The target is an M15 family peptidase from Eubacteriales.

Target sequence: MVSVEIPVWRLRNGQKVAGTAHVQVLSSIANDVKEIFTEIYNGPEQFPIESVGGYNWRSNGLGSNHSSGTAIDINPDANPQIDVDSTTVLVGNKWEPGVNPYSIGRDSDVVKAFGKHGWNWGAGFSRADMMHFDY

Starting antibody Fv, each chain numbered sequentially: VH: QVQLVQSGAEVKKPGSSVKVSCKAFGGDSDISQISWVRQAPGQGLEWMGRIILVSGRTNYAQKFQGRVTLIADKSTNTAYMELSSLRSEDTAVYYCAGVEELYYVNAISIWGQGTMVTVSS VL: DIQMTQSPSSLSASVGDRVTITCRASQGVNNYLAWYQQKPEKAPKSLIYAANNLHSGVPSRFSGSGSGTDFTLTISSLQPEDFATYYCQQSRSRVWTFGGGTKVEIK

A model of the two together, with the target as the first chain:
């Protein structure tokens, strides 16, 4: 595992402020991760990232992509895990893209950057996991 | 709509290599990945590997690891599949198959016309 | 690698029949399951992505269902142009795999 320094926008008093964050990932994908977050940072949305986690950040103890360093969660509080009924929030808070600036929209710079690099977004899971991207 | 056009049929001797091209034409859709899928006469579809076009990163089926090389040339919108140490069992139609950029799904949406590769002495 | 098992391997049906094809994954693939149609000497055509979404231009008589390990392709009323071989494929893992195919023949 390696720690990758990534550029981020933070939202402070309604203003976008440049910053950095670190995420632990499998060393073989570290360059892709740096490129992905650089693309998000440079995108027209200037999507704010308040929380980002990789290796063991959301460990379930059962060989998840987080436990292998091939998964990343972004802004968990605004990007919930939703039950198979498509309405019940299991983890996090209501998903409100376009209203909550931390919620990841389907047409967002975040989804485009991860998709371009061949990552899966957890929105396609049976229990949708709106924060989650894996490789 | 985008089209994937492959190079023409090839006849090869055992032990040689083949390089099949797959060029993207037309449409405004971005292709994010190219998979290569082969089909021996009378057989099913067999996934060989894929290449992520932005990074050049590849994933190969274990069966082909060490014999297949996938390459992309962004300047010409062309992907290549090279298969080495050819045997008669490699006689097949080889397809390139594209993932158009979709938000959250790695799904093939466009297929090339196929390239027949015949390996015979 | 995730194994994909299709059944039946072939079936005979008449125009107007309801046809059901199943696909089982050796481990969970969530909704990352696609279906393809292939006619003899033609490239495959993409039918369904993400288990139950029709690709553009695919007739509504085709439908997909299932999640996790067990998936079904249904043709509600078979048409003459539907005689083909159908393949499922998972894209959950980095190494993708096809099912063995189901040949739908005219009775």
């Amino acid at each position: 595992m390696v720690s990758v320094e990534i550029p981020v926008w933070r939202l402070r008093n309604g203003q976008k402020v440049a910053g950095t964050a670190h995420v632990q990932v499998l060393s073989s994908i570290a360059n892709d991760v740096k490129e992905i977050f650089t693309e998000i940072y440079n995108g027209p949305e200037q999507f704010p990232i308040e929380s980002v986690g990789g290796y063991n950040w959301r460990s379930n103890g059962l060989g998840s992509n987080h436990s292998s360093g091939t998964a990343i969660d972004i802004n968990p509080d605004a990007n919930p895990q939703i039950d198979v009924d498509s309405t019940t929030v299991l983890v996090g808070n209501k998903w409100e893209p376009g209203v909550n600036p931390y919620s990841i929209g389907r047409d967002s710079d975040v989804v485009k950057a991860f998709g371009k690099h061949g990552w899966n977004w957890g929105a396609g899971f049976s229990r949708a996991d709106m924060m989650h991207f894996d490789y | 709509q985008v089209q994937l056009v492959q190079s023409g049929a090839e006849v090869k001797k055992p032990g040689s290599s083949v390089k099949v091209s797959c060029k993207a034409f037309g449409g405004d859709s971005d292709i994010s990945q190219i998979s290569w899928v082969r089909q021996a006469p009378g057989q099913g579809l067999e996934w060989m590997g894929r290449i992520i076009l932005v990074s050049g990163r590849t994933n190969y089926a274990q069966k082909f690891q060490g014999r297949v090389t996938l390459i992309a040339d962004k300047s010409t919108n062309t992907a290549y599949m090279e298969l080495s140490s050819l045997r008669s069992e490699d006689t097949a139609v080889y397809y390139c198959a594209g993932v158009e950029e979709l938000y959250y799904v790695n799904a093939i949406s466009i297929w090339g016309q196929g390239t027949m590769v015949t390996v015979s002495s | 690698d995730i194994q994909m098992t299709q059944s039946p391997s072939s079936l005979s049906a008449s125009v107007g029949d309801r046809v059901t094809i199943t696909c089982r994954a050796s481990q969970g693939v969530n909704n990352y399951l696609a279906w393809y149609q292939q006619k003899p000497e033609k490239a495959p055509k993409s039918l369904i992505y993400a288990a139950n979404n029709l690709h553009s231009g695919v007739p509504s008589r085709f439908s997909g269902s299932g999640s996790g390990t067990d998936f079904t392709l249904t043709i509600s009323s078979l048409q003459p142009e539907d005689f083909a071989t159908y393949y499922c494929q998972q894209s959950r893992s980095r190494v993708w795999t096809f099912g063995g195919g189901t040949k739908v023949e005219i009775k």

All structures and binding effects here are computed predictions; none was measured in a laboratory.

## Trial 1

Q: Could heavy V54D/Y104W weaken the interaction with the target?

A: Yes, it likely weakens it greatly. Heavy Val54 originally rests against target Lys116 and His117, and heavy Tyr104 against target Trp121 and Gly124. The variant cannot be placed reliably, so buried charge and excess bulk are only possible explanations.

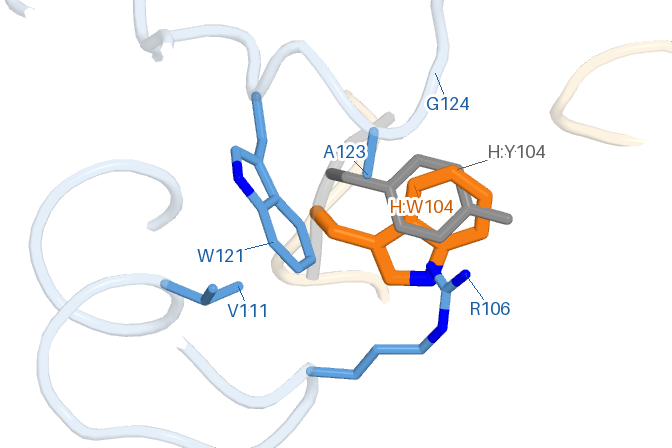
Heavy Y104W near target Trp121 and Gly124, with the old side chain gray, the new one orange and target residues blue. Only one of the repeated predictions is pictured each time, with dashes for its possible hydrogen bonds; the text goes by what most predictions agree on, which may be fewer bonds.

## Trial 2

Q: Would heavy S32A with light N31Q hurt how this binder sticks?

A: No, likely no real effect. Heavy Ala32 only grazes target Lys116, where serine packed. Light Gln31 keeps a hydrogen bond to target Ser126 and trades another, to Gly124, for packing on Phe125. Two hydrogen bonds to target Tyr135 also disappear. The starting design stays.

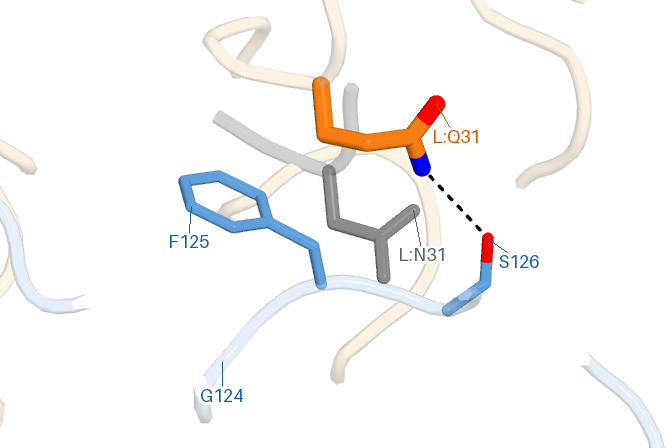
Light N31Q beside target Gly124, Phe125 and Ser126.

## Trial 3

Q: How does heavy E101L with light N31K alter the interaction?

A: The predicted interaction is greatly enhanced, making this the best design so far. Heavy Glu101 hardly reached the target, whereas leucine packs against target Gly115 and Lys116. Light Lys31 gives up asparagine's hydrogen bonds. The binder shifts, bringing heavy Tyr104 onto target Arg106 and Val111. Added nonpolar packing may explain the gain, though neither substitution is tested alone.

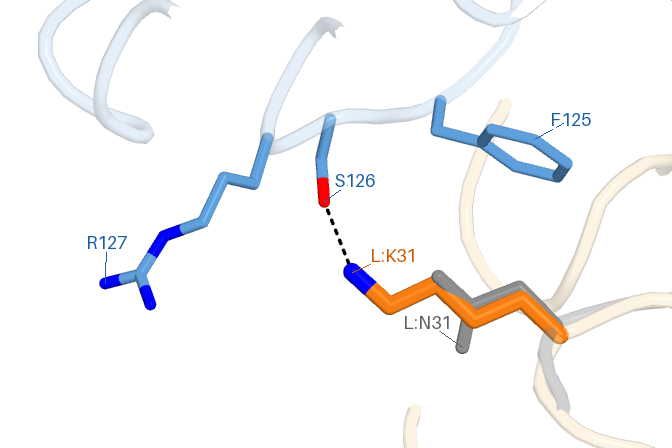
Light N31K near target Phe125, Ser126 and Arg127, with the old binder laid onto the new pose.

## Trial 4

Q: How does heavy V105Y with light N52S fare against the best design so far?

A: It is predicted to fare worse. Heavy Tyr105 exchanges valine's contact with target Asn120 for Ala123, and light Ser52 loses a hydrogen bond to target Ser126. The binder moves, perhaps to accommodate the ring, breaking the backbone hydrogen bond between heavy Tyr104 and target Trp121.

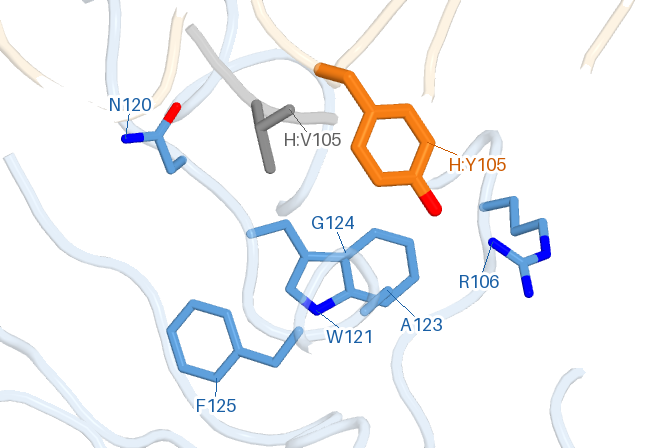
Heavy V105Y near target Asn120, Ala123 and Gly124.

## Trial 5

Q: In which direction does heavy R57K/N106A push binding?

A: Downward, by prediction. Heavy Lys57 engages target Ser28 and Asp32 more than arginine did in this pose. However, heavy Ala106 loses asparagine's hydrogen bonds to target Gly118 and Asn120, and the binder shifts. Those losses may outweigh the gain.

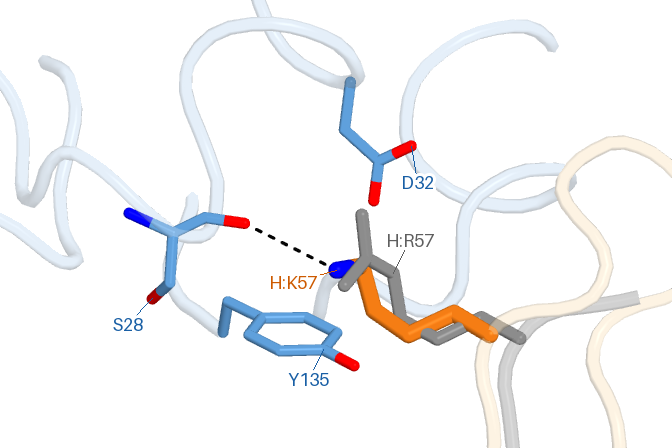
Heavy R57K with target Ser28, Asp32 and Tyr135.

## Trial 6

Q: Does heavy R50V with light Y32H strengthen binding?

A: No, modelled binding gets weaker. Heavy Val50 loses only a faint contact with target Tyr135. Light Tyr32 lay against target Asn120 and Phe125 and hydrogen-bonded to Asp134; histidine keeps only Asn120 as the pose changes. Its smaller, more polar ring may cover this patch poorly.

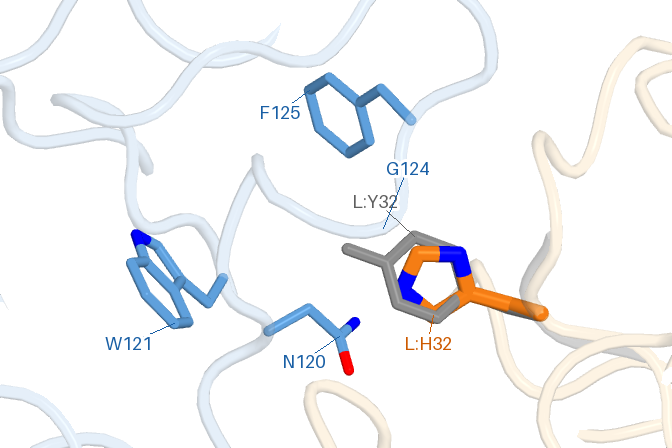
Light Y32H near target Asn120 and Phe125, with the old binder laid onto the new pose.

## Trial 7

Q: Could heavy S32P/R57I weaken the interaction?

A: Yes, it likely does. Heavy Pro32 retains little of serine's contact with target Lys116. Heavy Ile57 packs against target Asp32, which arginine only brushed, but cannot complement its charge. The binder also shifts, separating heavy Leu101 from target Lys116 and heavy Tyr104 from target Val111.

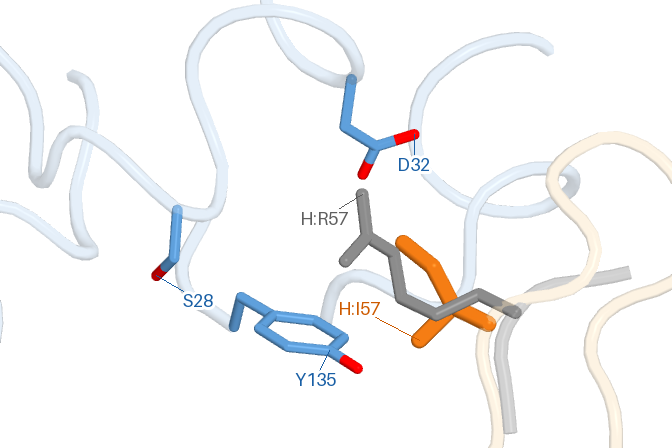
Heavy R57I with target Ser28, Asp32 and Tyr135.

## Trial 8

Q: Would heavy R50Y with light Y32I hurt binding?

A: Yes, it's predicted to hurt. Heavy position 50 only skims target Tyr135 either way. Light Ile32 still meets target Phe125 but loses Asn120 and Asp134. Despite new contacts nearby, a branched side chain seems a poor replacement for the flat ring.

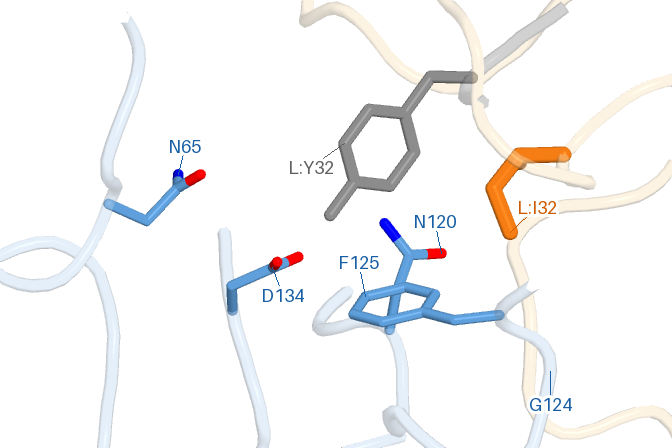
Light Y32I near target Asn120, Phe125 and Asp134.

## Trial 9

Q: How does light N30F/Y32K alter the interaction?

A: The computed interaction is diminished. Light Phe30 newly reaches target Ser64 and Asn65. Light Lys32 forms a salt bridge with target Asp134 and hydrogen bonds to Asn65 and Tyr135, but abandons Asn120 and Phe125. Polar contacts must compete with water and may not repay the lost aromatic packing.

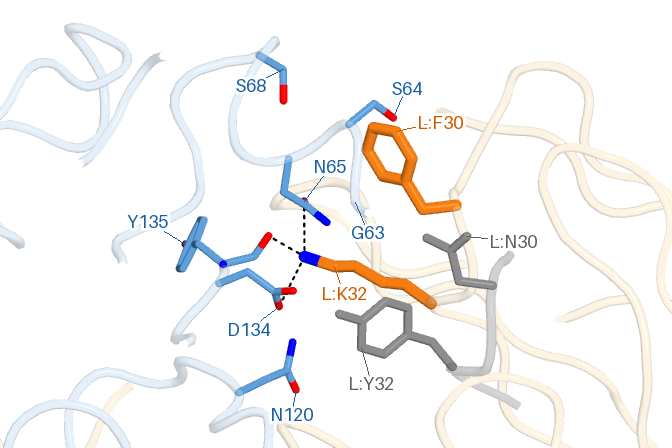
Light N30F/Y32K near target Ser64, Asn65, Asn120 and Asp134.

## Trial 10

Q: How does light N30D/N53R fare against the best design so far?

A: It is predicted to fare better, and both substitutions carry forward. Light position 30 has no lasting contact before or after. Light Asn53 only grazed target Gly124, while arginine hydrogen-bonds to that backbone and packs against Ser126. Its longer reach plausibly helps, though its effect is not isolated.

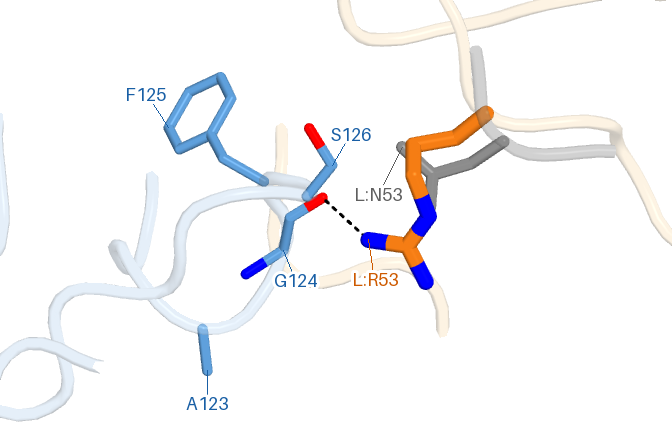
Light N53R beside target Ala123 through Ser126.

## Trial 11

Q: In which direction does heavy S29Y/R57A push binding?

A: Sharply downward, by prediction. Heavy position 29 makes no stable contact with either side chain. In the best design so far, heavy Arg57 forms a salt bridge with target Asp32; alanine merely brushes target Tyr135. Losing that charge pair is a likely contributor.

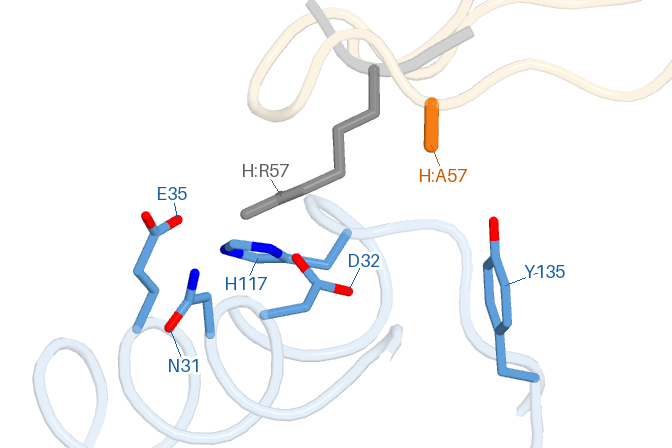
Heavy R57A near target Asp32 and Tyr135.

## Trial 12

Q: Does heavy S29G/V54I strengthen binding?

A: No, predicted binding stays about the same, and neither substitution is kept. Heavy position 29 remains unengaged, and heavy Ile54 rests on target Lys116 and His117 just as valine did. The extra carbon appears to fit while adding little.

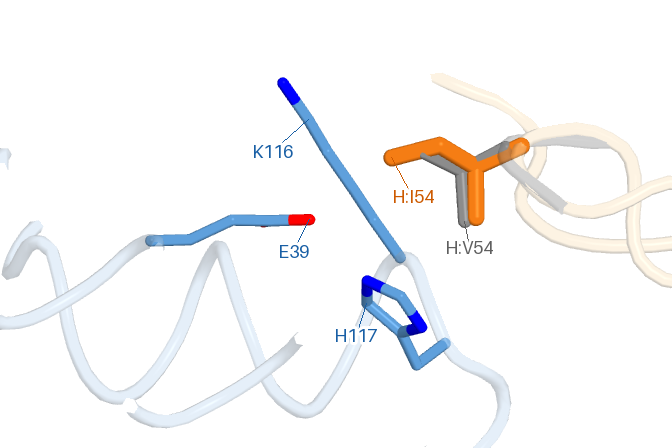
Heavy V54I with target Glu39, Lys116 and His117.

## Trial 13

Q: Could heavy L101F/V105F weaken the interaction?

A: Yes, a large loss is expected. Heavy Phe101 meets target Lys112 in place of Gly115 and Lys116. Heavy Phe105 keeps target Gly124 but loses Asn120 and Phe125. These rigid rings probably cannot settle where the smaller aliphatic side chains did.

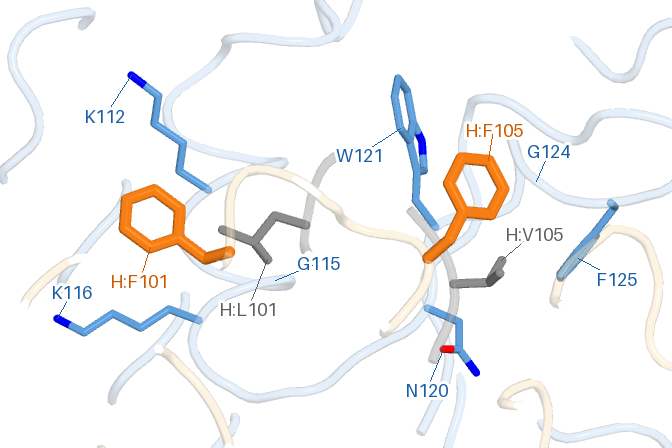
Heavy L101F/V105F near target Lys112, Lys116, Asn120 and Gly124.

## Trial 14

Q: Would heavy S32V/Y104N hurt how this binder sticks?

A: Yes, it's predicted to hurt. Heavy Val32 preserves the contact with target Lys116. Heavy Tyr104 spanned target Arg106, Val111 and Trp121, with a backbone hydrogen bond to the last. Asparagine holds none of these, presumably being too short and polar for that surface.

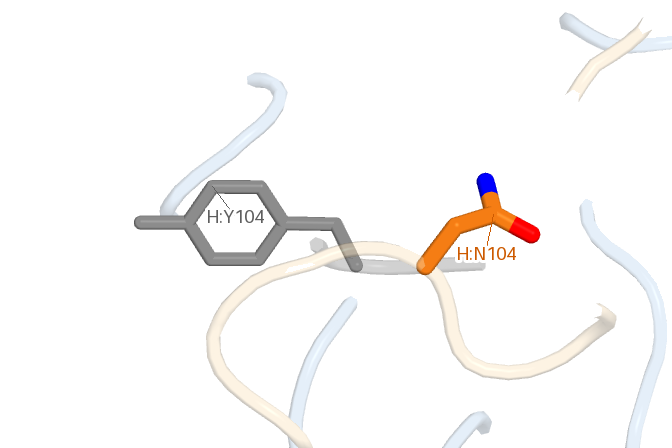
Heavy Y104N, with the old binder laid onto the new pose and no target residue close enough to draw.

## Trial 15

Q: How does heavy Y103G with light Y32F alter the interaction?

A: The modelled interaction is enhanced, and both substitutions are kept. Light Phe32 loses the hydrogen bond to target Asp134 but retains Asn120 and Phe125 and adds Gly124, suggesting that the ring matters more than the hydroxyl. The backbone of light Ser91 gains a hydrogen bond to target Asn120. Heavy Gly103 trades a faint contact with target Gly124 for equally faint ones with Arg106 and Val111, and may let its loop relax. Either substitution could be responsible.

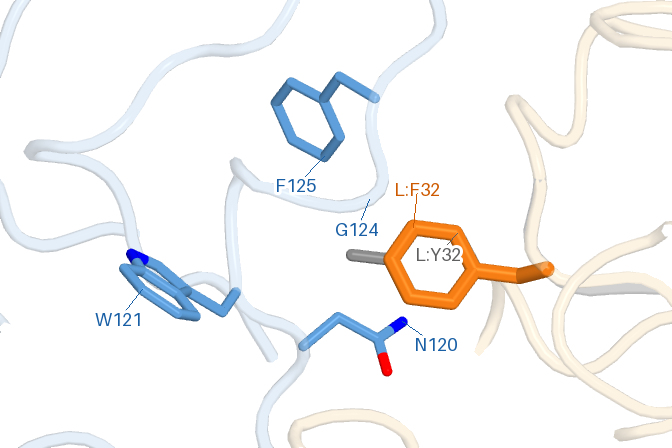
Light Y32F near target Asn120, Gly124 and Phe125, with the old binder laid onto the new pose.

## The final design

The best design overall carries heavy E101L/Y103G and light N30D/N31K/Y32F/N53R, and is predicted to bind far better than the start.

Final sequence: VH: QVQLVQSGAEVKKPGSSVKVSCKAFGGDSDISQISWVRQAPGQGLEWMGRIILVSGRTNYAQKFQGRVTLIADKSTNTAYMELSSLRSEDTAVYYCAGVELLGYVNAISIWGQGTMVTVSS VL: DIQMTQSPSSLSASVGDRVTITCRASQGVDKFLAWYQQKPEKAPKSLIYAANRLHSGVPSRFSGSGSGTDFTLTISSLQPEDFATYYCQQSRSRVWTFGGGTKVEIK

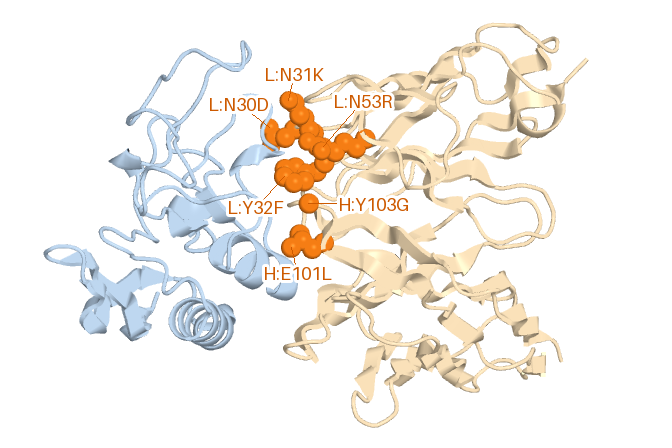
The final complex, with the target pale blue, the binder pale orange and side chains that differ from the start as orange spheres.

## What this target wants

Because substitutions came in pairs, these preferences are inferred. In heavy CDR3, the predictions favor leucine at 101 against the target's Val111 to Lys116 helix, tyrosine at 104 against target Arg106 and Trp121, compact valine at 105 and hydrogen-bonding asparagine at 106. In heavy CDR2, they favor arginine at 57 opposite target Asp32, and valine or isoleucine at 54 against target Lys116 and His117.

On the light chain, they favor a six-membered aromatic ring at 32 over target Asn120 and Phe125. Arginine at light 53 may help too, although in the final pose light Asp30, Lys31 and Ser67 supply the hydrogen bonds to the target's Gly124 to Ser126 loop.

The predictions argue against aromatic bulk at heavy 101 and 105, against replacing heavy Arg57 or Tyr104, and against trading the ring at light 32 for polar contacts.